# A minibinder against a Meiothermus DsrE family protein

The target was a DsrE family protein from Meiothermus, possibly a single domain of it. Its site comprised a strand near the C terminus and the surfaces on either side, where hydrophobic side chains lay among charged ones.

Target sequence: MSLKKLIFFVTSGPANPSQATRAFRFAKTAHAEGLPAEVRLAGEAVLFARTQEFAALPSDSPLREHMQAVMDTPEIKVTLCPVSAQRHVLTKEHLVHPRFEFKYLAKVLREVSEGSAEFIYLG

Starting binder, 64 residues: SAEARVDAMLAKLRRMAGETPNGGVIRMTARQASDLALQMPANQEAFRRGTLRPEDWAVNPDDQ

Predicted starting complex, target first:
């Protein structure tokens, strides 16, 4: 691949939603500029992918807006750490969108080490 | 070049993030990302319980 995917990694959960908000906003921005983009959720941030958590966001929430935009953009991937998801008892049936997927860290790290992706930590 | 495009995008994203001092835009190597993720409570718990398998986690020495 001649283009490098940007993986926006966030671990902050509902107690501090600003970093997840930025992750989805930045993924949308990178995609609009023609770069492949992925939002990766781990730690407490996996909770944002739960249908109940998304539905509870205020209608004017920036996070809701940017998450919805990403869900409406099939080319942007959203991946969750399976270990973090298991800790929160978050299974495939709980996911707010069917294209959100569980992806093991080893695969993410392989993409980065092979030069096909860049890992961008947001917090 | 691919690197130039990434550098330009990161510069743009950092300008967009300017009001967020604790939420910087941090590019990491595979090793740095692995070290960060290993410190997370869910991963530490899985490691202690023996449910975290090497293929799920381990940084390959060839990733140097």
């Amino acid at each position: 691949m001649s283009l490098k995917k940007l993986i926006f990694f966030v671990t902050s959960g509902p107690a501090n939603p600003s970093q997840a908000t930025r992750a989805f906003r930045f993924a949308k921005t990178a995609h609009a500029e023609g770069l492949p983009a992925e939002v990766r959720l781990a730690g407490e941030a996996v909770l944002f992918a739960r249908t109940q958590e998304f539905a509870a966001l205020p209608s004017d929430s920036p996070l809701r807006e940017h998450m919805q935009a990403v869900m409406d953009t099939p080319e942007i991937k959203v991946t969750l750490c399976p270990v973090s998801a298991q800790r929160h008892v978050l299974t495939k049936e709980h996911l707010v969108h069917p294209r959100f997927e569980f992806k093991y860290l080893a695969k993410v790290l392989r993409e980065v080490s092979e030069g096909s992706a860049e890992f961008i930590y947001l917090g | 070049s691919a690197e130039a495009r990434v550098d330009a995008m990161l510069a743009k994203l950092r300008r967009m993030a300017g009001e967020t001092p604790n939420g910087g835009v941090i590019r990491m190597t595979a090793r740095q990302a692995s070290d960060l993720a290993l410190q997370m409570p869910a991963n530490q718990e899985a490691f202690r319980r023996g449910t975290l398998r090497p293929e799920d986690w381990a940084v390959n020495p060839d990733d140097q």

Every verdict on binding here rests on computed structures and outcomes, not on measurements.

At the start, binder I26 and M28 paired through their backbones with target Y121 and F119. On one side, the binder's first helix covered target L6, F8 and F26. On the other, its second helix met target F9 and L109, while its third helix and tail loop reached target R87 and L105. Each round mutated the best design so far. Residues below belong to the binder unless assigned to the target.

## The central strand and its flanks

In round 1, L10K+R27N+A30G+E55L made the modelled interaction much weaker. L10 had rested on target I120, R27 had formed a salt bridge with target E118, and A30 had fitted against target L109, V112 and S113, while E55 was peripheral. The variant could not be placed reliably. Losing nonpolar surface and a charge pair together was a plausible cause.

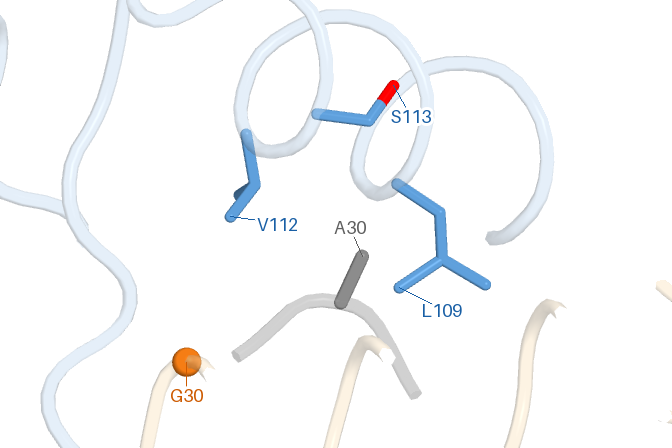
A30G is overlaid on the earlier pose, with the old residue gray, the new one orange, and target L109, V112 and S113 blue. Only one of the repeated predictions is pictured each time, with dashes for its possible hydrogen bonds; the discussion ignores those that don't recur across predictions.

Round 2 brought V6Y+R27I+P41Y+W57M, and predicted binding weakened. The mutations put a bulky ring where V6 had fitted against target K4, L6 and E118, removed the charge of R27, and altered residues facing target R87 and L105. With no dependable pose, the loss could not be traced further.

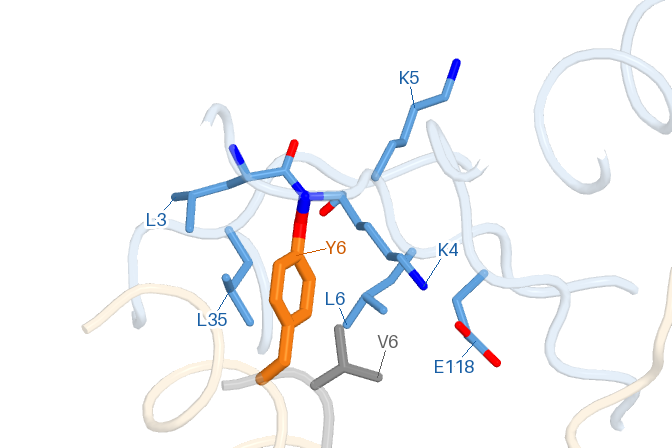
V6Y is shown near target K4, L6, L35 and E118.

With A2S+R53P+A58E in round 3, the modelled interaction stayed about level. S2 hydrogen-bonded to the backbone of target K4, P53 met target V83 and Y104, and E58 only grazed the target. The tail gained backbone hydrogen bonds, but W57 left target L105, suggesting an exchange of comparable contacts.

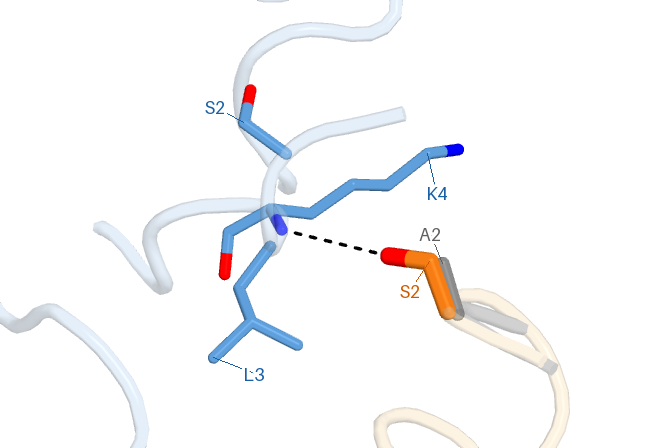
A2S is shown beside target S2, L3 and K4.

L13T+A37K+P41D, in round 4, sharply weakened predicted binding and left the pose uncertain. L13 in the first helix had nestled against target F8, F26 and T29, a patch that the shorter, polar threonine would probably cover poorly. The other mutations introduced charges, one near hydrophobic target L105, and may have shared the blame.

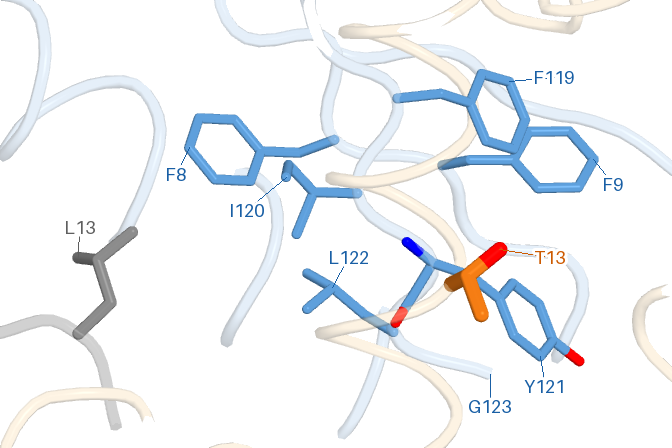
L13T is overlaid on the earlier pose, with target F8, F9 and F119 through G123.

Round 5 combined E3Q+M9F+D56E and gave a weaker modelled interaction. The salt bridge from E3 to target K4 became a hydrogen bond. Binder F9 kept methionine's partners and added target T29, while E56 bonded to the backbone of target A106. However, V6, L13 and M16 all lost some packing, perhaps because the rigid ring nudged the first helix.

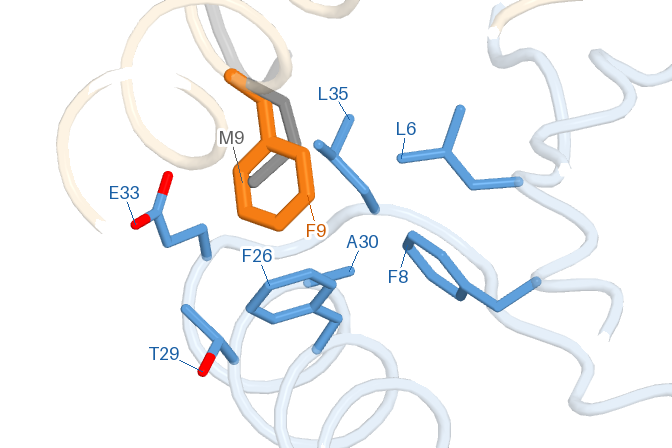
M9F is shown among target L6, T29, A30, E33 and L35.

Predicted binding hardly moved with A30V+S34W+N43P in round 6. In the second helix, V30 kept alanine's partners and W34 reached target L105 and L109. P43 remained marginal, and G23 lost its hydrogen bond to target R22. Extra hydrophobic bulk brought no net benefit in this combination.

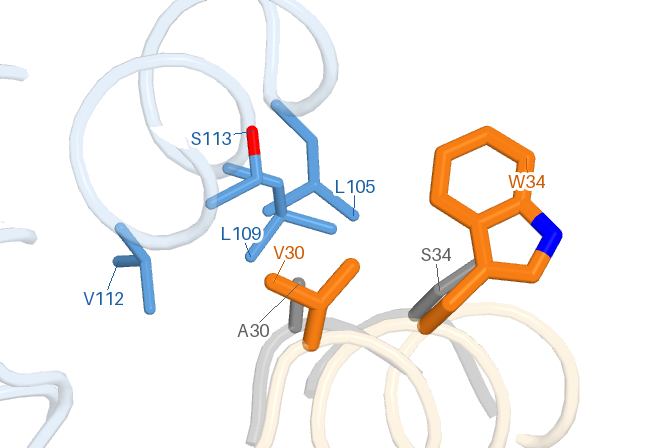
A30V and S34W are shown with target L105, L109, V112 and S113.

In round 7, G24P+I26V+L36F left the modelled interaction essentially unchanged. P24 took over the hydrogen bond to target R22 and touched target L122 and G123. The smaller V26 preserved strand pairing but lost packing against target Y121, while F36 retained leucine's contacts with target F9 and Y121. Gains and losses apparently balanced.

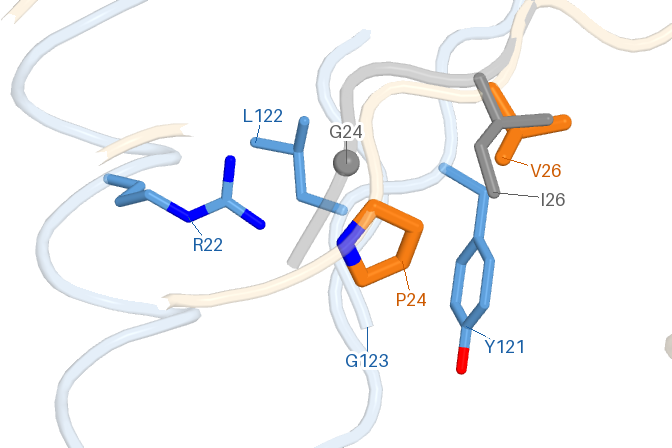
G24P and I26V are shown with target R22, Y121, L122 and G123.

## The ends of the first helix and the tail

Round 8 tested V6E alone, and the modelled interaction became far weaker. No trustworthy pose emerged, but valine's surroundings suggested a reason. Glutamate would put a charge against hydrophobic target L6 and near the like-charged target E118, a cost that nearby target K4 apparently could not offset.

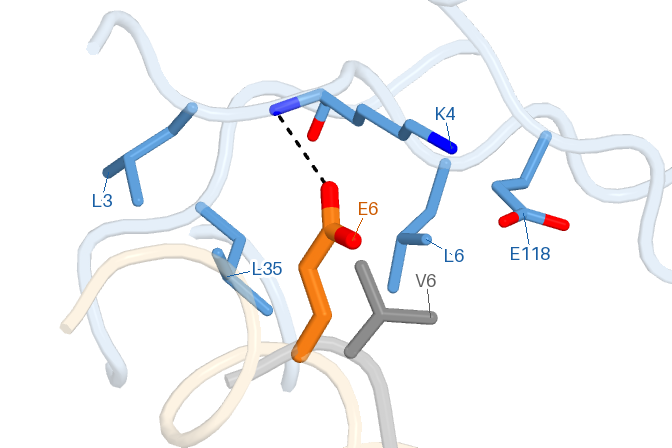
V6E is shown with target K4, L6, L35 and E118.

E55A, in round 9, made no appreciable difference to predicted binding. Both glutamate and alanine merely brushed target A106, so this tail side chain seemed to contribute little. The starting sequence remained the best design so far.

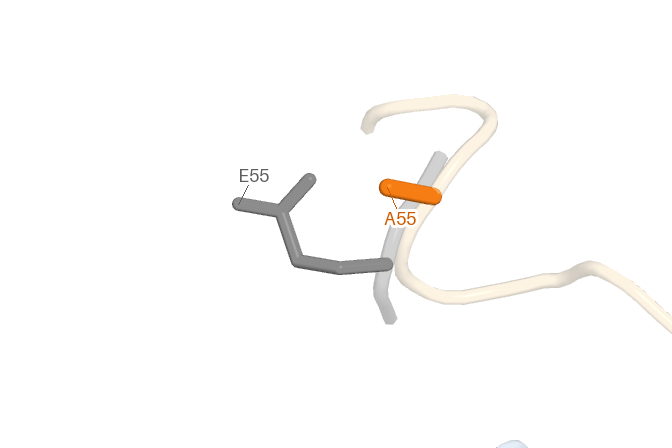
E55A is shown with no target residue near enough to draw.

Round 10 introduced A17D, and the modelled interaction grew stronger. Alanine, toward the end of the first helix, had leaned on target F26. Aspartate formed a salt bridge with target R22, and N22 settled against that arginine, although G23 lost its hydrogen bond to it. The added charge probably paid off because it found a well-placed partner. A17D was carried forward.

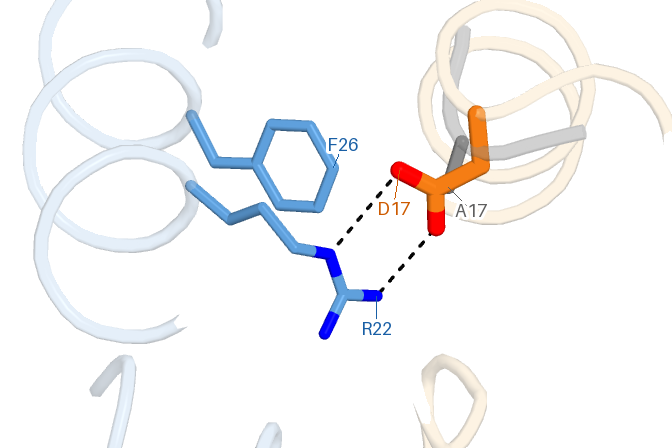
A17D is shown with target R22 and F26.

## The helices and the tail loop

N22S+G24S+A42D+W57Y held predicted binding about steady in round 11. S22 gave up packing against target R22, S24 gained a backbone hydrogen bond to target G123, and Y57 stayed on target L105. In the third helix, D42 bonded to target S84 and paired with target R87, but E45 lost its own salt bridge to that arginine. One carboxylate seemed to have replaced another.

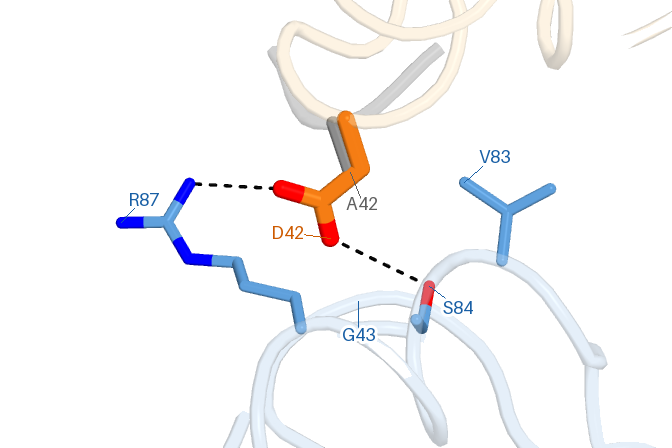
A42D is shown near target G43, V83, S84 and R87.

In round 12, A2S+W57Y+V59F strengthened the modelled interaction. S2 bonded to the backbone of target K4, and Y57 touched target V83 as well as L105. F59 reached target L109, where valine had made no lasting contact. The first two mutations had appeared in neutral combinations, which hinted at a role for the new phenylalanine without isolating it. All three were kept.

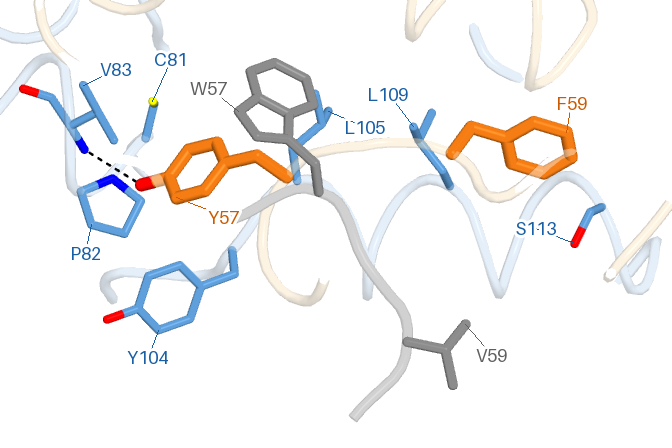
W57Y and V59F are shown with target V83, Y104, L105 and L109.

Round 13 applied M9V+A37M+A42D+N43I, and predicted binding became stronger. V9 released target L6 but held target A30, E33 and L35. Where A37 had touched only target L105, methionine also reached target F9, V108, L109 and F119. D42 traded packing against target R87 for a hydrogen bond to target S84, and I43 covered target V83 and L105, where asparagine had scarcely engaged. Fuller hydrophobic packing was a likely explanation, though individual shares were unknown. All four mutations were carried forward.

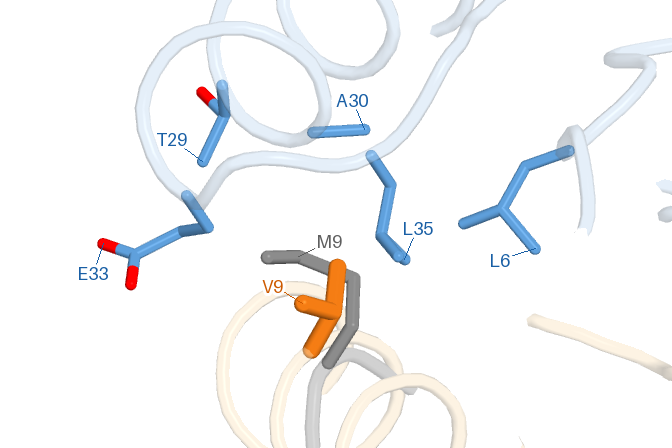
M9V is shown with target L6, T29, A30, E33 and L35.

After L52R+R53M+F59L in round 14, the modelled interaction was much the same. R52 stayed peripheral, while M53 spread over target P82, V83, Q86 and Y104. L59 lost the contact that F59 had by then made with target R110. The tail may have gained in one place what it surrendered in another.

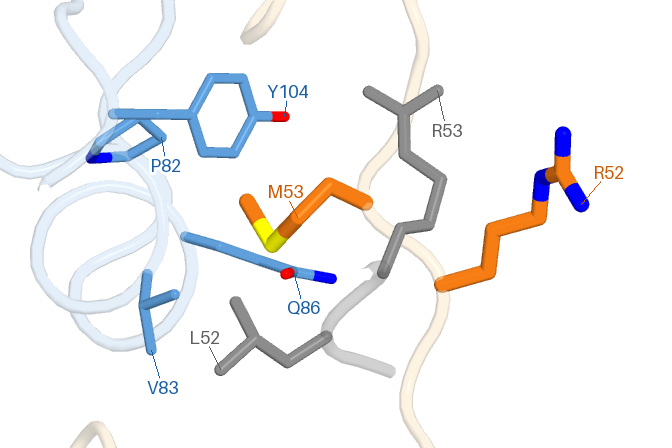
R53M and L52R are shown near target P82, V83, Q86 and Y104, with the old binder overlaid on the new pose.

## The strand, its adjoining loops and the second helix

R27I+M37L+Y57E+A58V greatly weakened the modelled interaction in round 15. I27 lost arginine's salt bridge to target E118 and its packing against target I120, while L10, G24 and V25 also lost contacts along that stretch of the target. L37 no longer reached target V108. E57 left target L105, though it bonded to the backbone of target A106, and V58 remained marginal. The damage was probably shared among several sites.

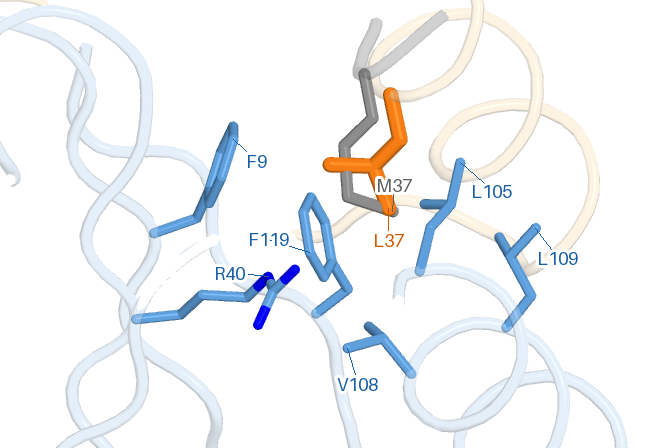
M37L is shown among target F9, L105, V108, L109 and F119.

Round 16 made the single mutation G23L, and predicted binding was far weaker. G23 and G24, in the loop before the strand, had both formed backbone hydrogen bonds with target G123. Those vanished, leucine found no stable partner, and L36 lost target F119. A new salt bridge from D42 to target R87 did not compensate. Glycine probably allowed a backbone shape or close approach that leucine could not.

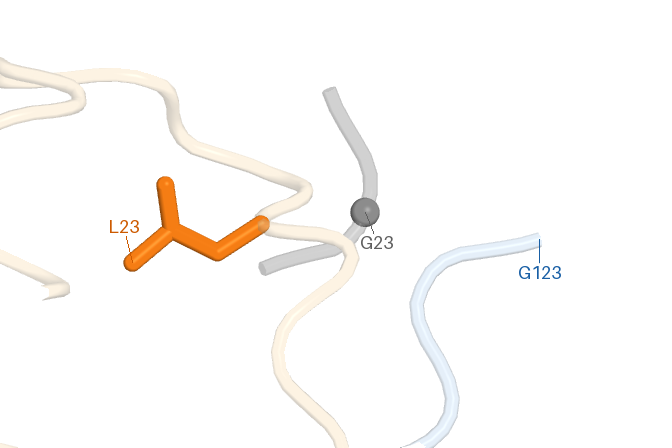
G23L is shown beside target G123.

With M28I+L36I+I43R+D56N in round 17, the modelled interaction weakened severely. I28 kept its strand pairing and added target F9, but I36 withdrew from target F9 and F119. R43 brought a charge to hydrophobic target V83 and L105, and N56 lost the backbone bond to target A106. G24 and V25 lost contacts too. Altered branching and a poorly accommodated charge were both plausible causes.

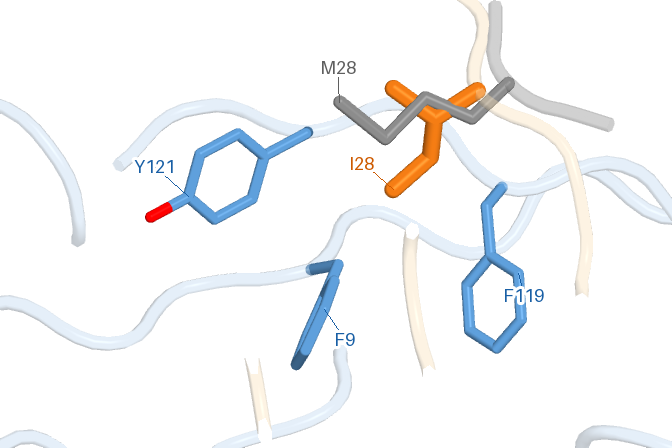
M28I is shown with target F9, F119 and Y121.

In round 18, A33F made predicted binding weaker. Alanine had touched target F119, and phenylalanine added target F9, L105, V108 and L109. Yet M37 already occupied that surface and now lost target L109 and F119, while L38 lost target L105. The ring apparently crowded out neighbours that had fitted better.

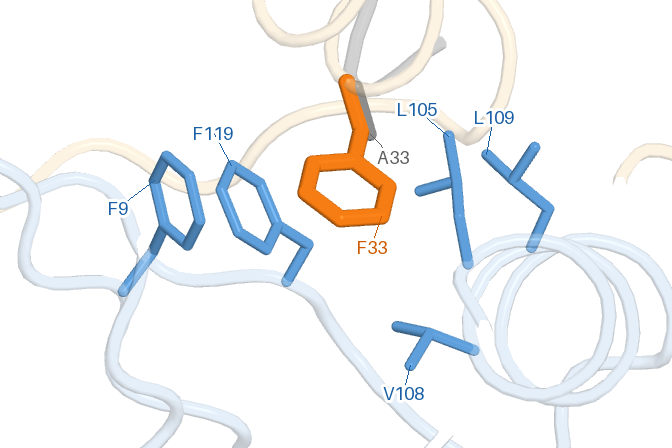
A33F is shown among target F9, L105, V108, L109 and F119.

## The interface as a whole

The best design overall came from round 13 and carried A2S+M9V+A17D+A37M+A42D+N43I+W57Y+V59F. Its modelled interaction was far stronger than that of the starting binder, and its interface was predicted with confidence.

Final sequence: SSEARVDAVLAKLRRMDGETPNGGVIRMTARQASDLMLQMPDIQEAFRRGTLRPEDYAFNPDDQ

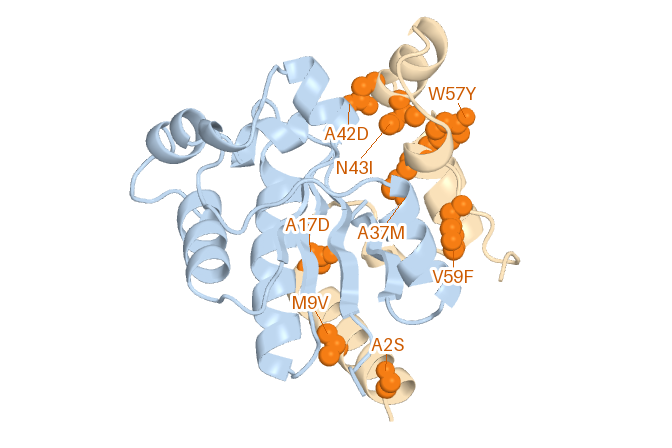
The whole final complex is shown with the target pale blue, the binder pale orange, and side chains that differ from the start as orange spheres.

The predictions favored a binder that paired with target F119 and Y121 through the backbone at positions 26 and 28, preceded by a loop with glycine at 23. Arginine at 27 complemented target E118, although it was only ever replaced alongside other mutations. In the first helix, the favored pattern was nonpolar V6, L10 and L13 over target L6, I120, F8 and F26, with aspartate at 17 facing target R22, the only gain isolated by a single mutation.

Across the strand, the predictions favored a small alanine at 33 beside hydrophobic L36, M37 and I43, together covering target F9, V83, L105 and F119. A hydrogen-bonding aspartate at 42 and aromatic residues at 57 and 59 belonged to improving combinations, with their separate value unproven. The changes to avoid were a negative charge at 6, a bulky replacement for glycine at 23, and a large ring at 33 that competed for space its neighbours already filled.